Substitutions in a minibinder against Myotis davidii CEACAM1

The target is carcinoembryonic antigen-related cell adhesion molecule 1 (CEACAM1) from Myotis davidii.

Target sequence: MGNVLSVVCTAELPKPSVTSNNSLPEEHKDPVVLTCEPQTHDTTYLWLINSQSIMNSARLQLSKDNRTLTLLPVTRNDTGPYECETRNPVSAGRSDPFTLNVVCE

Starting minibinder sequence: SGEEERELEEIIEQLPEEARRQGRFLFNIIREIIRDLREKKKGKEGEEEVRRLAREFFSFLRNFLRRLLRRAQQ

Nothing here has been measured at the bench: all structures and effects on binding are computed.

The first variant is p.Asp36Phe/p.Phe60Lys, with the starting design as the baseline. Binder Asp36 in helix 2 grazes target Lys64, and binder Phe60 in helix 3 rests against target Lys29, Leu72 and Pro73. The pair is predicted to be strongly deleterious, and no reliable bound arrangement emerges. A lysine probably fits poorly beside nonpolar residues and another positive charge, though Phe36 may share the blame.

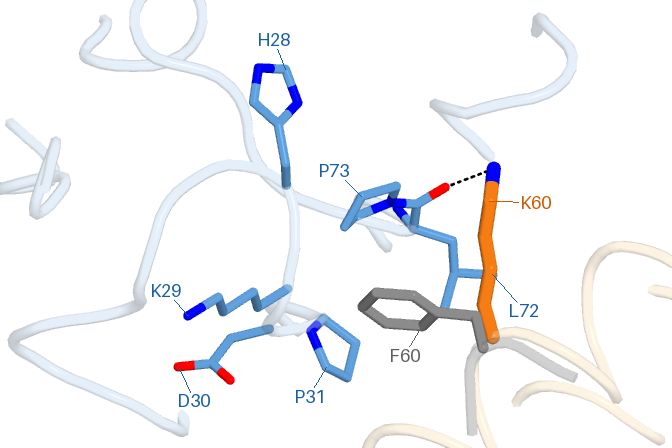
The p.Phe60Lys site, with the old side chain gray, the new one orange, and target residues including Lys29, Leu72 and Pro73 blue. Dashes in these pictures mark polar contacts in a single prediction; some don't hold up in repeat predictions, and the text doesn't count them.

In p.Ile29Val/p.Phe60His, the same phenylalanine changes along with Ile29, a helix 2 residue that touches target Thr70. This is predicted to be beneficial and becomes the baseline. Val29 now meets target Val33, His60 keeps only Pro73, and binder Phe25 gains target Asn21. The smaller side chains may let the helices settle differently, but neither can be credited alone.

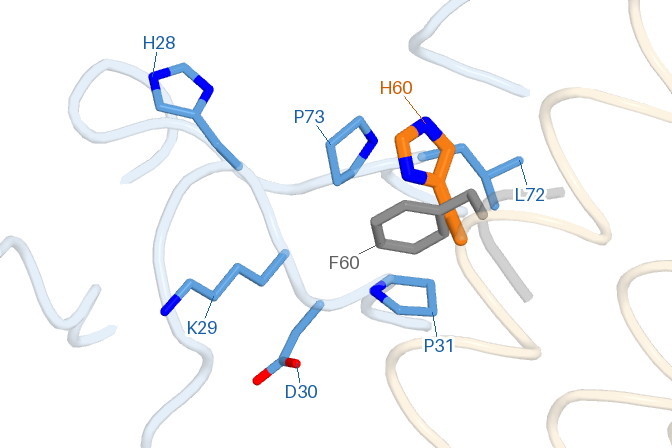
The p.Phe60His substitution near target Lys29, Pro31, Leu72 and Pro73.

The variant p.Phe25Ala/p.Ile30Val alters helix 2, where Phe25 lies against target Asn21 and Val33, and Ile30 against target Leu72. The prediction is strongly deleterious. Ala25 has no lasting contact, Val30 hardly reaches Leu72, and binder Val29 loses Val33. Shortening both side chains probably removes too much nonpolar packing.

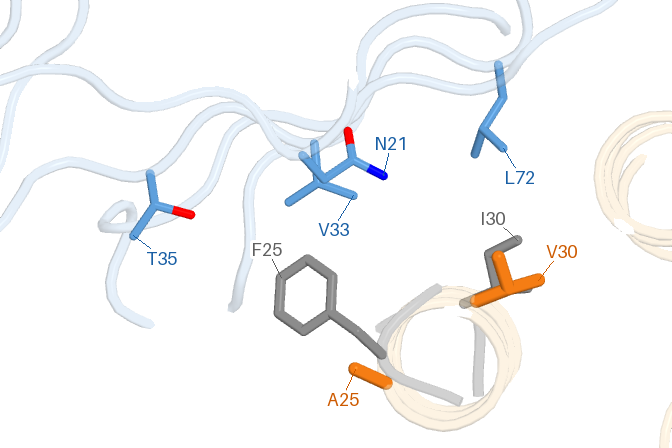
The p.Phe25Ala/p.Ile30Val pair with target Asn21, Val33, Thr35 and Leu72.

Next, p.Gln22Asn/p.His60Val replaces Gln22 in helix 2, which has no consistent partner, and His60, which leans on target Pro73. It is predicted to be strongly beneficial, and both substitutions enter the baseline. Asn22 hydrogen bonds to target Asn21, while Val60 touches target Pro31 as well as Pro73. A compact nonpolar side chain plausibly suits these proline rings, although this variant cannot separate that from the hydrogen bond.

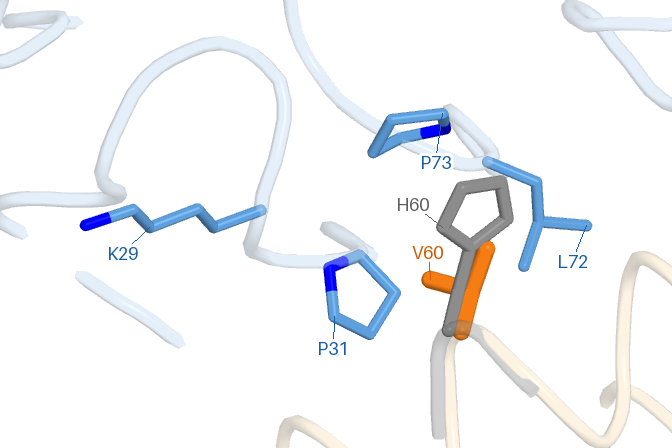
The p.His60Val substitution among target Lys29, Pro31, Leu72 and Pro73.

With p.Phe57Tyr/p.Phe64Ser, two helix 3 aromatics change. Phe57 contacts target Ala58, Gln61 and Leu72, and Phe64 covers target Asp30 and Pro31. The predicted effect is beneficial, so both are carried forward. Tyr57 stays against Ala58 and Leu72 and adds hydrogen bonds to Gln61 and the Ala58 backbone, while Ser64 hydrogen bonds to Asp30. Each hydroxyl gives polar target atoms a partner that phenylalanine cannot supply, and either could explain the gain.

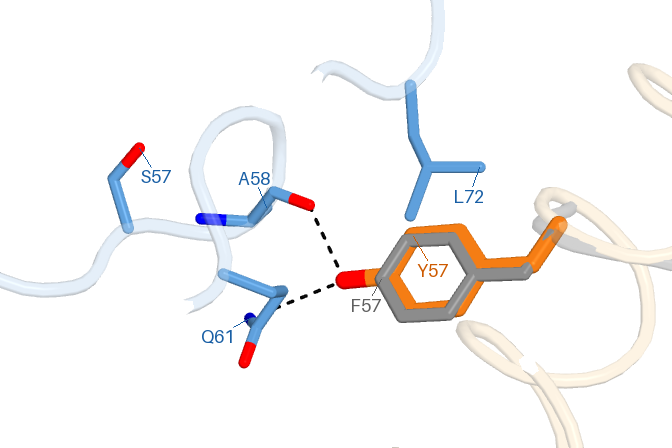
The p.Phe57Tyr substitution beside target Ser57, Ala58, Gln61 and Leu72.

The pair p.Ile30Phe/p.Arg71His involves Ile30, which sits on target Leu72, and Arg71 in helix 3, which forms a salt bridge with target Glu26. It is predicted to be deleterious. Phe30 reaches target Pro31 in addition to Leu72, but binder Leu26 loses Pro31 and binder Val60 loses Pro73. His71 holds no contact. The ring may crowd its neighbours, and the missing salt bridge may cost something too.

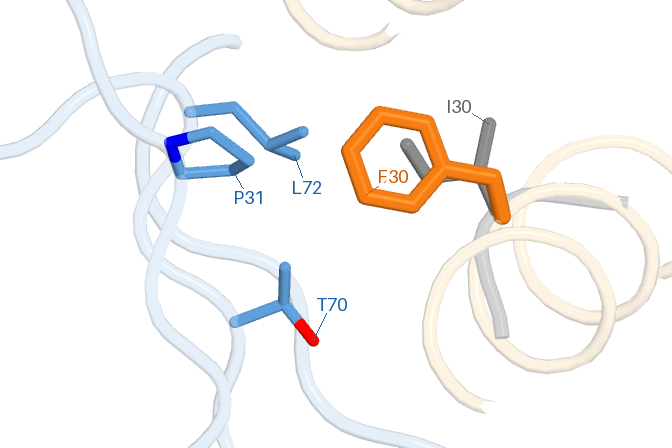
The p.Ile30Phe substitution with target Pro31, Thr70 and Leu72.

In p.Val29Ser/p.Ser64Asn, the outgoing valine touches target Val33 and the outgoing serine hydrogen bonds to target Asp30. A strongly deleterious effect is predicted. Asn64 keeps the hydrogen bond and adds contact with target Pro31, whereas Ser29 only brushes Val33. The likelier cause is therefore the small polar residue facing a hydrophobic strand side chain.

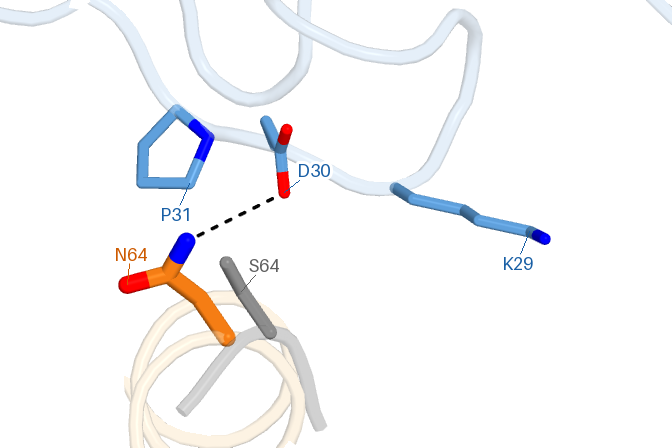
The p.Ser64Asn substitution next to target Lys29, Asp30 and Pro31.

Both substitutions in p.Leu53Ile/p.Arg71Ala fall in helix 3, where Leu53 skims target Ala58 and Arg71 pairs with target Glu26. The variant is predicted to be deleterious. Neither new residue maintains a contact, although binder Asp36 now rests on target Lys64. This second setback on replacing Arg71 suggests that its salt bridge is useful, though neither variant isolates it.

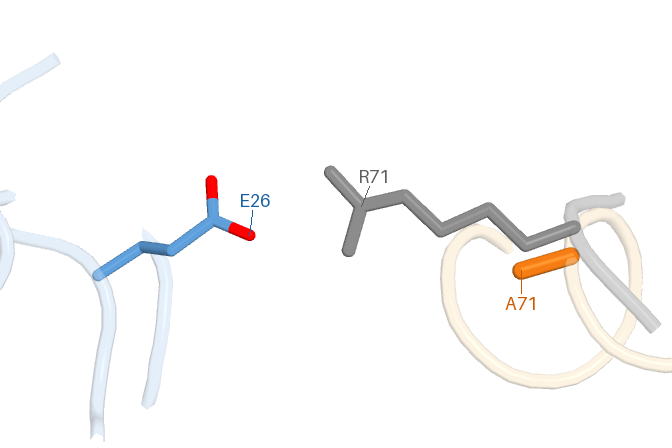
The p.Arg71Ala substitution opposite target Glu26.

The variant p.Ile30Tyr/p.Leu37His changes Ile30, on target Leu72, and Leu37, a helix 2 residue just within reach of target Gln61. It comes out as strongly deleterious in the prediction. His37 lies against Gln61 and hydrogen bonds to it, and binder Val29 gains target Thr70, but Tyr30 has no stable contact. The gains apparently fail to offset the lost packing on Leu72, and a bulky ring again seems a poor match for position 30.

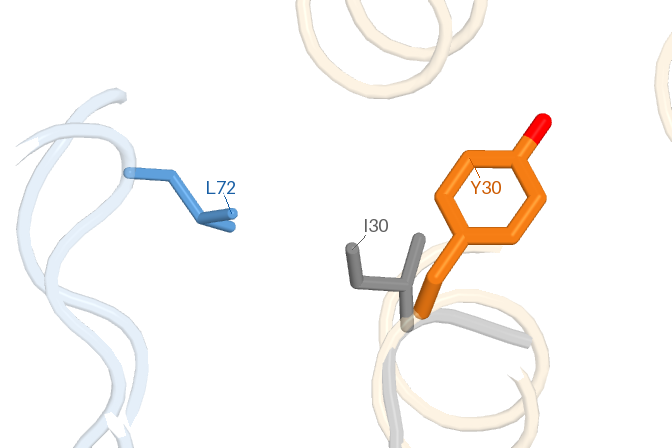
The p.Ile30Tyr substitution and target Leu72.

Next, p.Asn22Gln/p.Glu47Arg restores the original glutamine in place of Asn22, which hydrogen bonds to target Asn21, and reverses the charge of Glu47, a helix 3 residue with no regular target partner. The pair is predicted to be neutral, and the baseline stands. Gln22 only grazes Asn21, and Arg47 remains unengaged. Unless the two effects cancel, that hydrogen bond matters little, which points to Val60 as the main source of the earlier large gain.

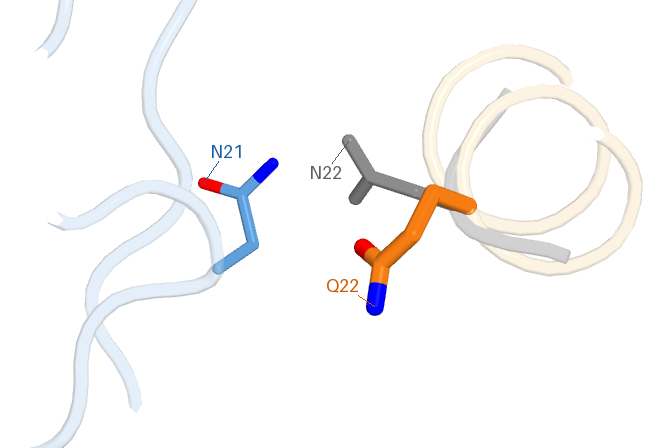
The p.Asn22Gln substitution near target Asn21.

In p.Asn22Ser/p.Arg67Glu, the same asparagine changes together with Arg67 in helix 3. That arginine forms salt bridges with target Glu26 and Asp30, and lies along target Lys29 despite their like charges. The result is predicted to be strongly deleterious, and the binder cannot be placed with confidence. Repulsion between Glu67 and the two target carboxylates is the likeliest explanation.

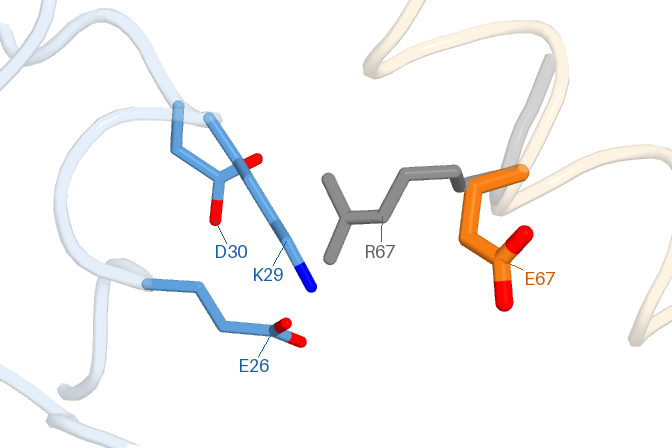
The p.Arg67Glu substitution laid onto the baseline pose, with target Glu26, Lys29 and Asp30.

The pair p.Ile33Leu/p.Tyr57Gln replaces Ile33 in helix 2, which contacts target strand residues Gln61 and Thr70, and Tyr57, which engages target Ala58, Gln61 and Leu72. The prediction is strongly deleterious, with no dependable complex to inspect. Glutamine can hydrogen bond but lacks the ring's broad packing surface, and leucine branches differently from isoleucine. Either might disrupt the fit around Gln61.

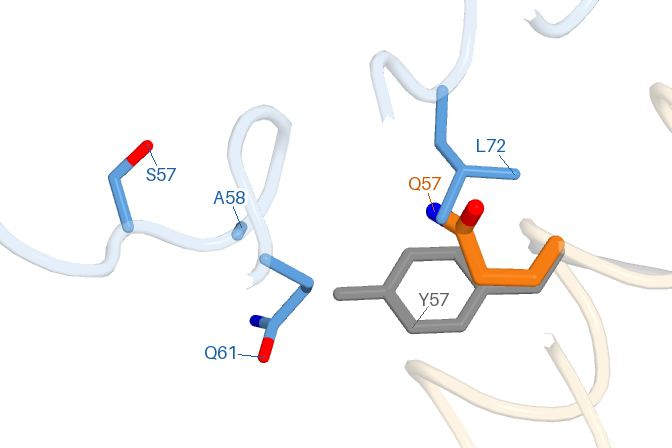
The p.Tyr57Gln substitution superimposed on the baseline pose, with target Ser57, Ala58, Gln61 and Leu72.

With p.Asp36Gln/p.Leu37Tyr, the outgoing residues make only glancing contact, Asp36 with target Lys64 and Leu37 with target Gln61. This is predicted to be strongly deleterious, and the binding mode becomes uncertain. Such faint original contacts do not explain so large a loss.

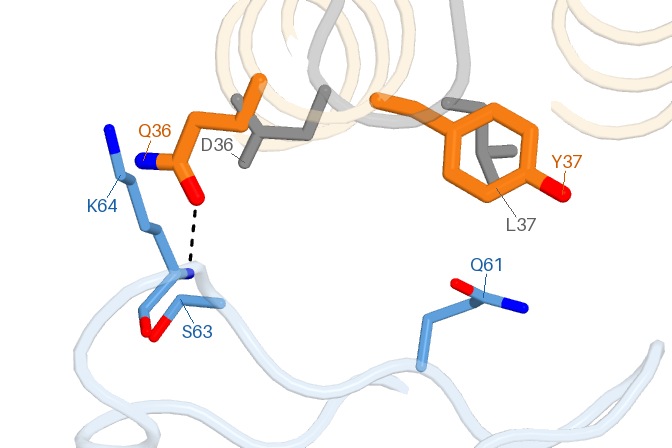
The p.Asp36Gln/p.Leu37Tyr pair with target Gln61, Ser63 and Lys64.

The variant p.Asn22Tyr/p.Phe25Ile changes binder Asn22, hydrogen bonded to target Asn21, and binder Phe25, which rests on target Asn21 and Val33. It is predicted to be neutral and is not carried forward. Tyr22 lies against the target's Asn21, Asn22 and Pro31 and hydrogen bonds to the Pro31 backbone. Ile25 keeps Val33, while binder Leu26 gains Val33 and binder Val29 gains target Thr70. The new ring may compensate for the one removed, so added contacts need not mean a better design.

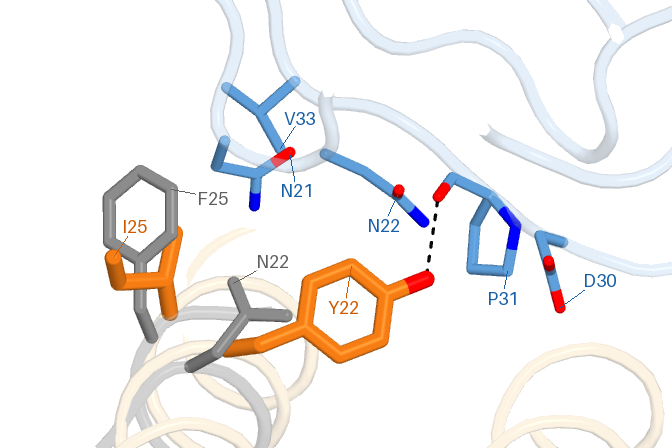
The p.Asn22Tyr/p.Phe25Ile pair with the target's Asn21, Asn22, Pro31 and Val33.

In p.Leu26Gly/p.Ile33Met, the helix 2 residues replaced are Leu26, on target Pro31, and Ile33, on target Gln61 and Thr70. The predicted effect is strongly deleterious, and no trustworthy placement results. Glycine removes the side chain and tends to destabilize helices, while flexible methionine may fit less snugly than isoleucine. Their contributions cannot be separated.

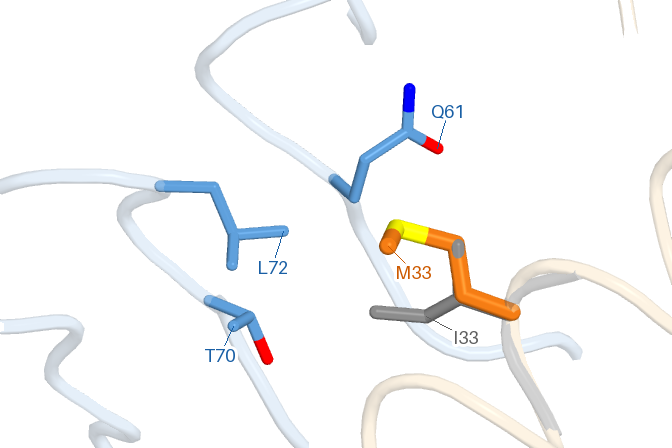
The p.Ile33Met substitution overlaid on the baseline pose, with target Gln61, Thr70 and Leu72.

The pair p.Leu26Ile/p.Val60Ser alters two residues that touch target Pro31, with Val60 also touching target Pro73. It is predicted to be strongly deleterious, leaving the bound arrangement unresolved. Serine probably offers the prolines too little nonpolar surface, and the branching of isoleucine near the backbone may also hurt at position 26.

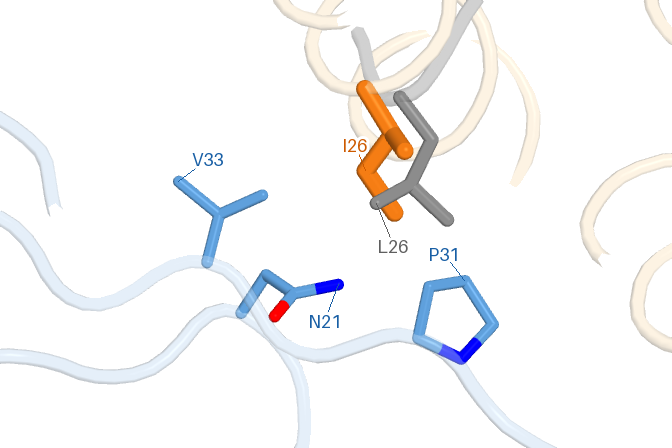
The p.Leu26Ile substitution near target Asn21, Pro31 and Val33.

The best design overall carries p.Gln22Asn/p.Ile29Val/p.Phe57Tyr/p.Phe60Val/p.Phe64Ser. Together these are predicted to be strongly beneficial relative to the start, and the interface is modelled with confidence.

Final sequence: SGEEERELEEIIEQLPEEARRNGRFLFNVIREIIRDLREKKKGKEGEEEVRRLAREYFSVLRNSLRRLLRRAQQ

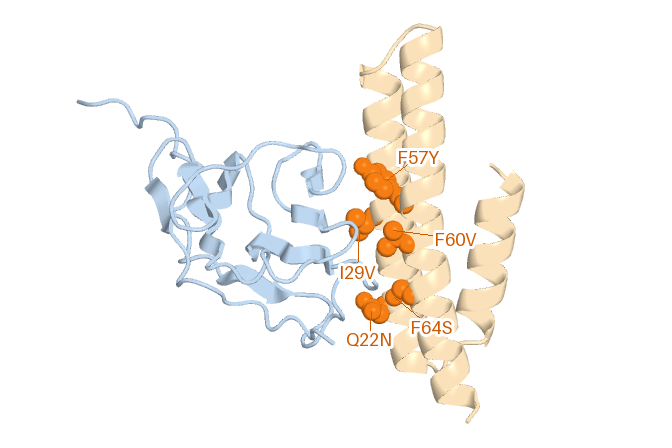
The whole final complex, with the target pale blue, the binder pale orange, and side chains that differ from the start as orange spheres.

For this target, the predictions favor a nonpolar face on binder helix 2: Phe25 and Val29 on target Val33, Leu26 on target Pro31, Ile30 on target Leu72, and Ile33 on target Gln61 and Thr70. Binder position 22 appears more forgiving, since asparagine, glutamine and tyrosine all occur in comparable designs, the tyrosine alongside Ile25.

On binder helix 3, they favor a ring that can also hydrogen bond at 57, a compact hydrophobic residue against the target prolines at 60, a small hydrogen bond donor facing target Asp30 at 64, and arginines at 67 and 71 toward the loop bearing target Glu26 and Asp30.

Because substitutions come in pairs, advice on any single position is an inference. With that caution, the predictions argue against cutting back the hydrophobic side chains of helix 2, placing aromatics at 30, putting lysine or serine at 60, removing the ring at 57, and removing or reversing the positive charges at 67 and 71. Binder Asp36 and Leu37 also seem best left alone, however lightly they touch the target.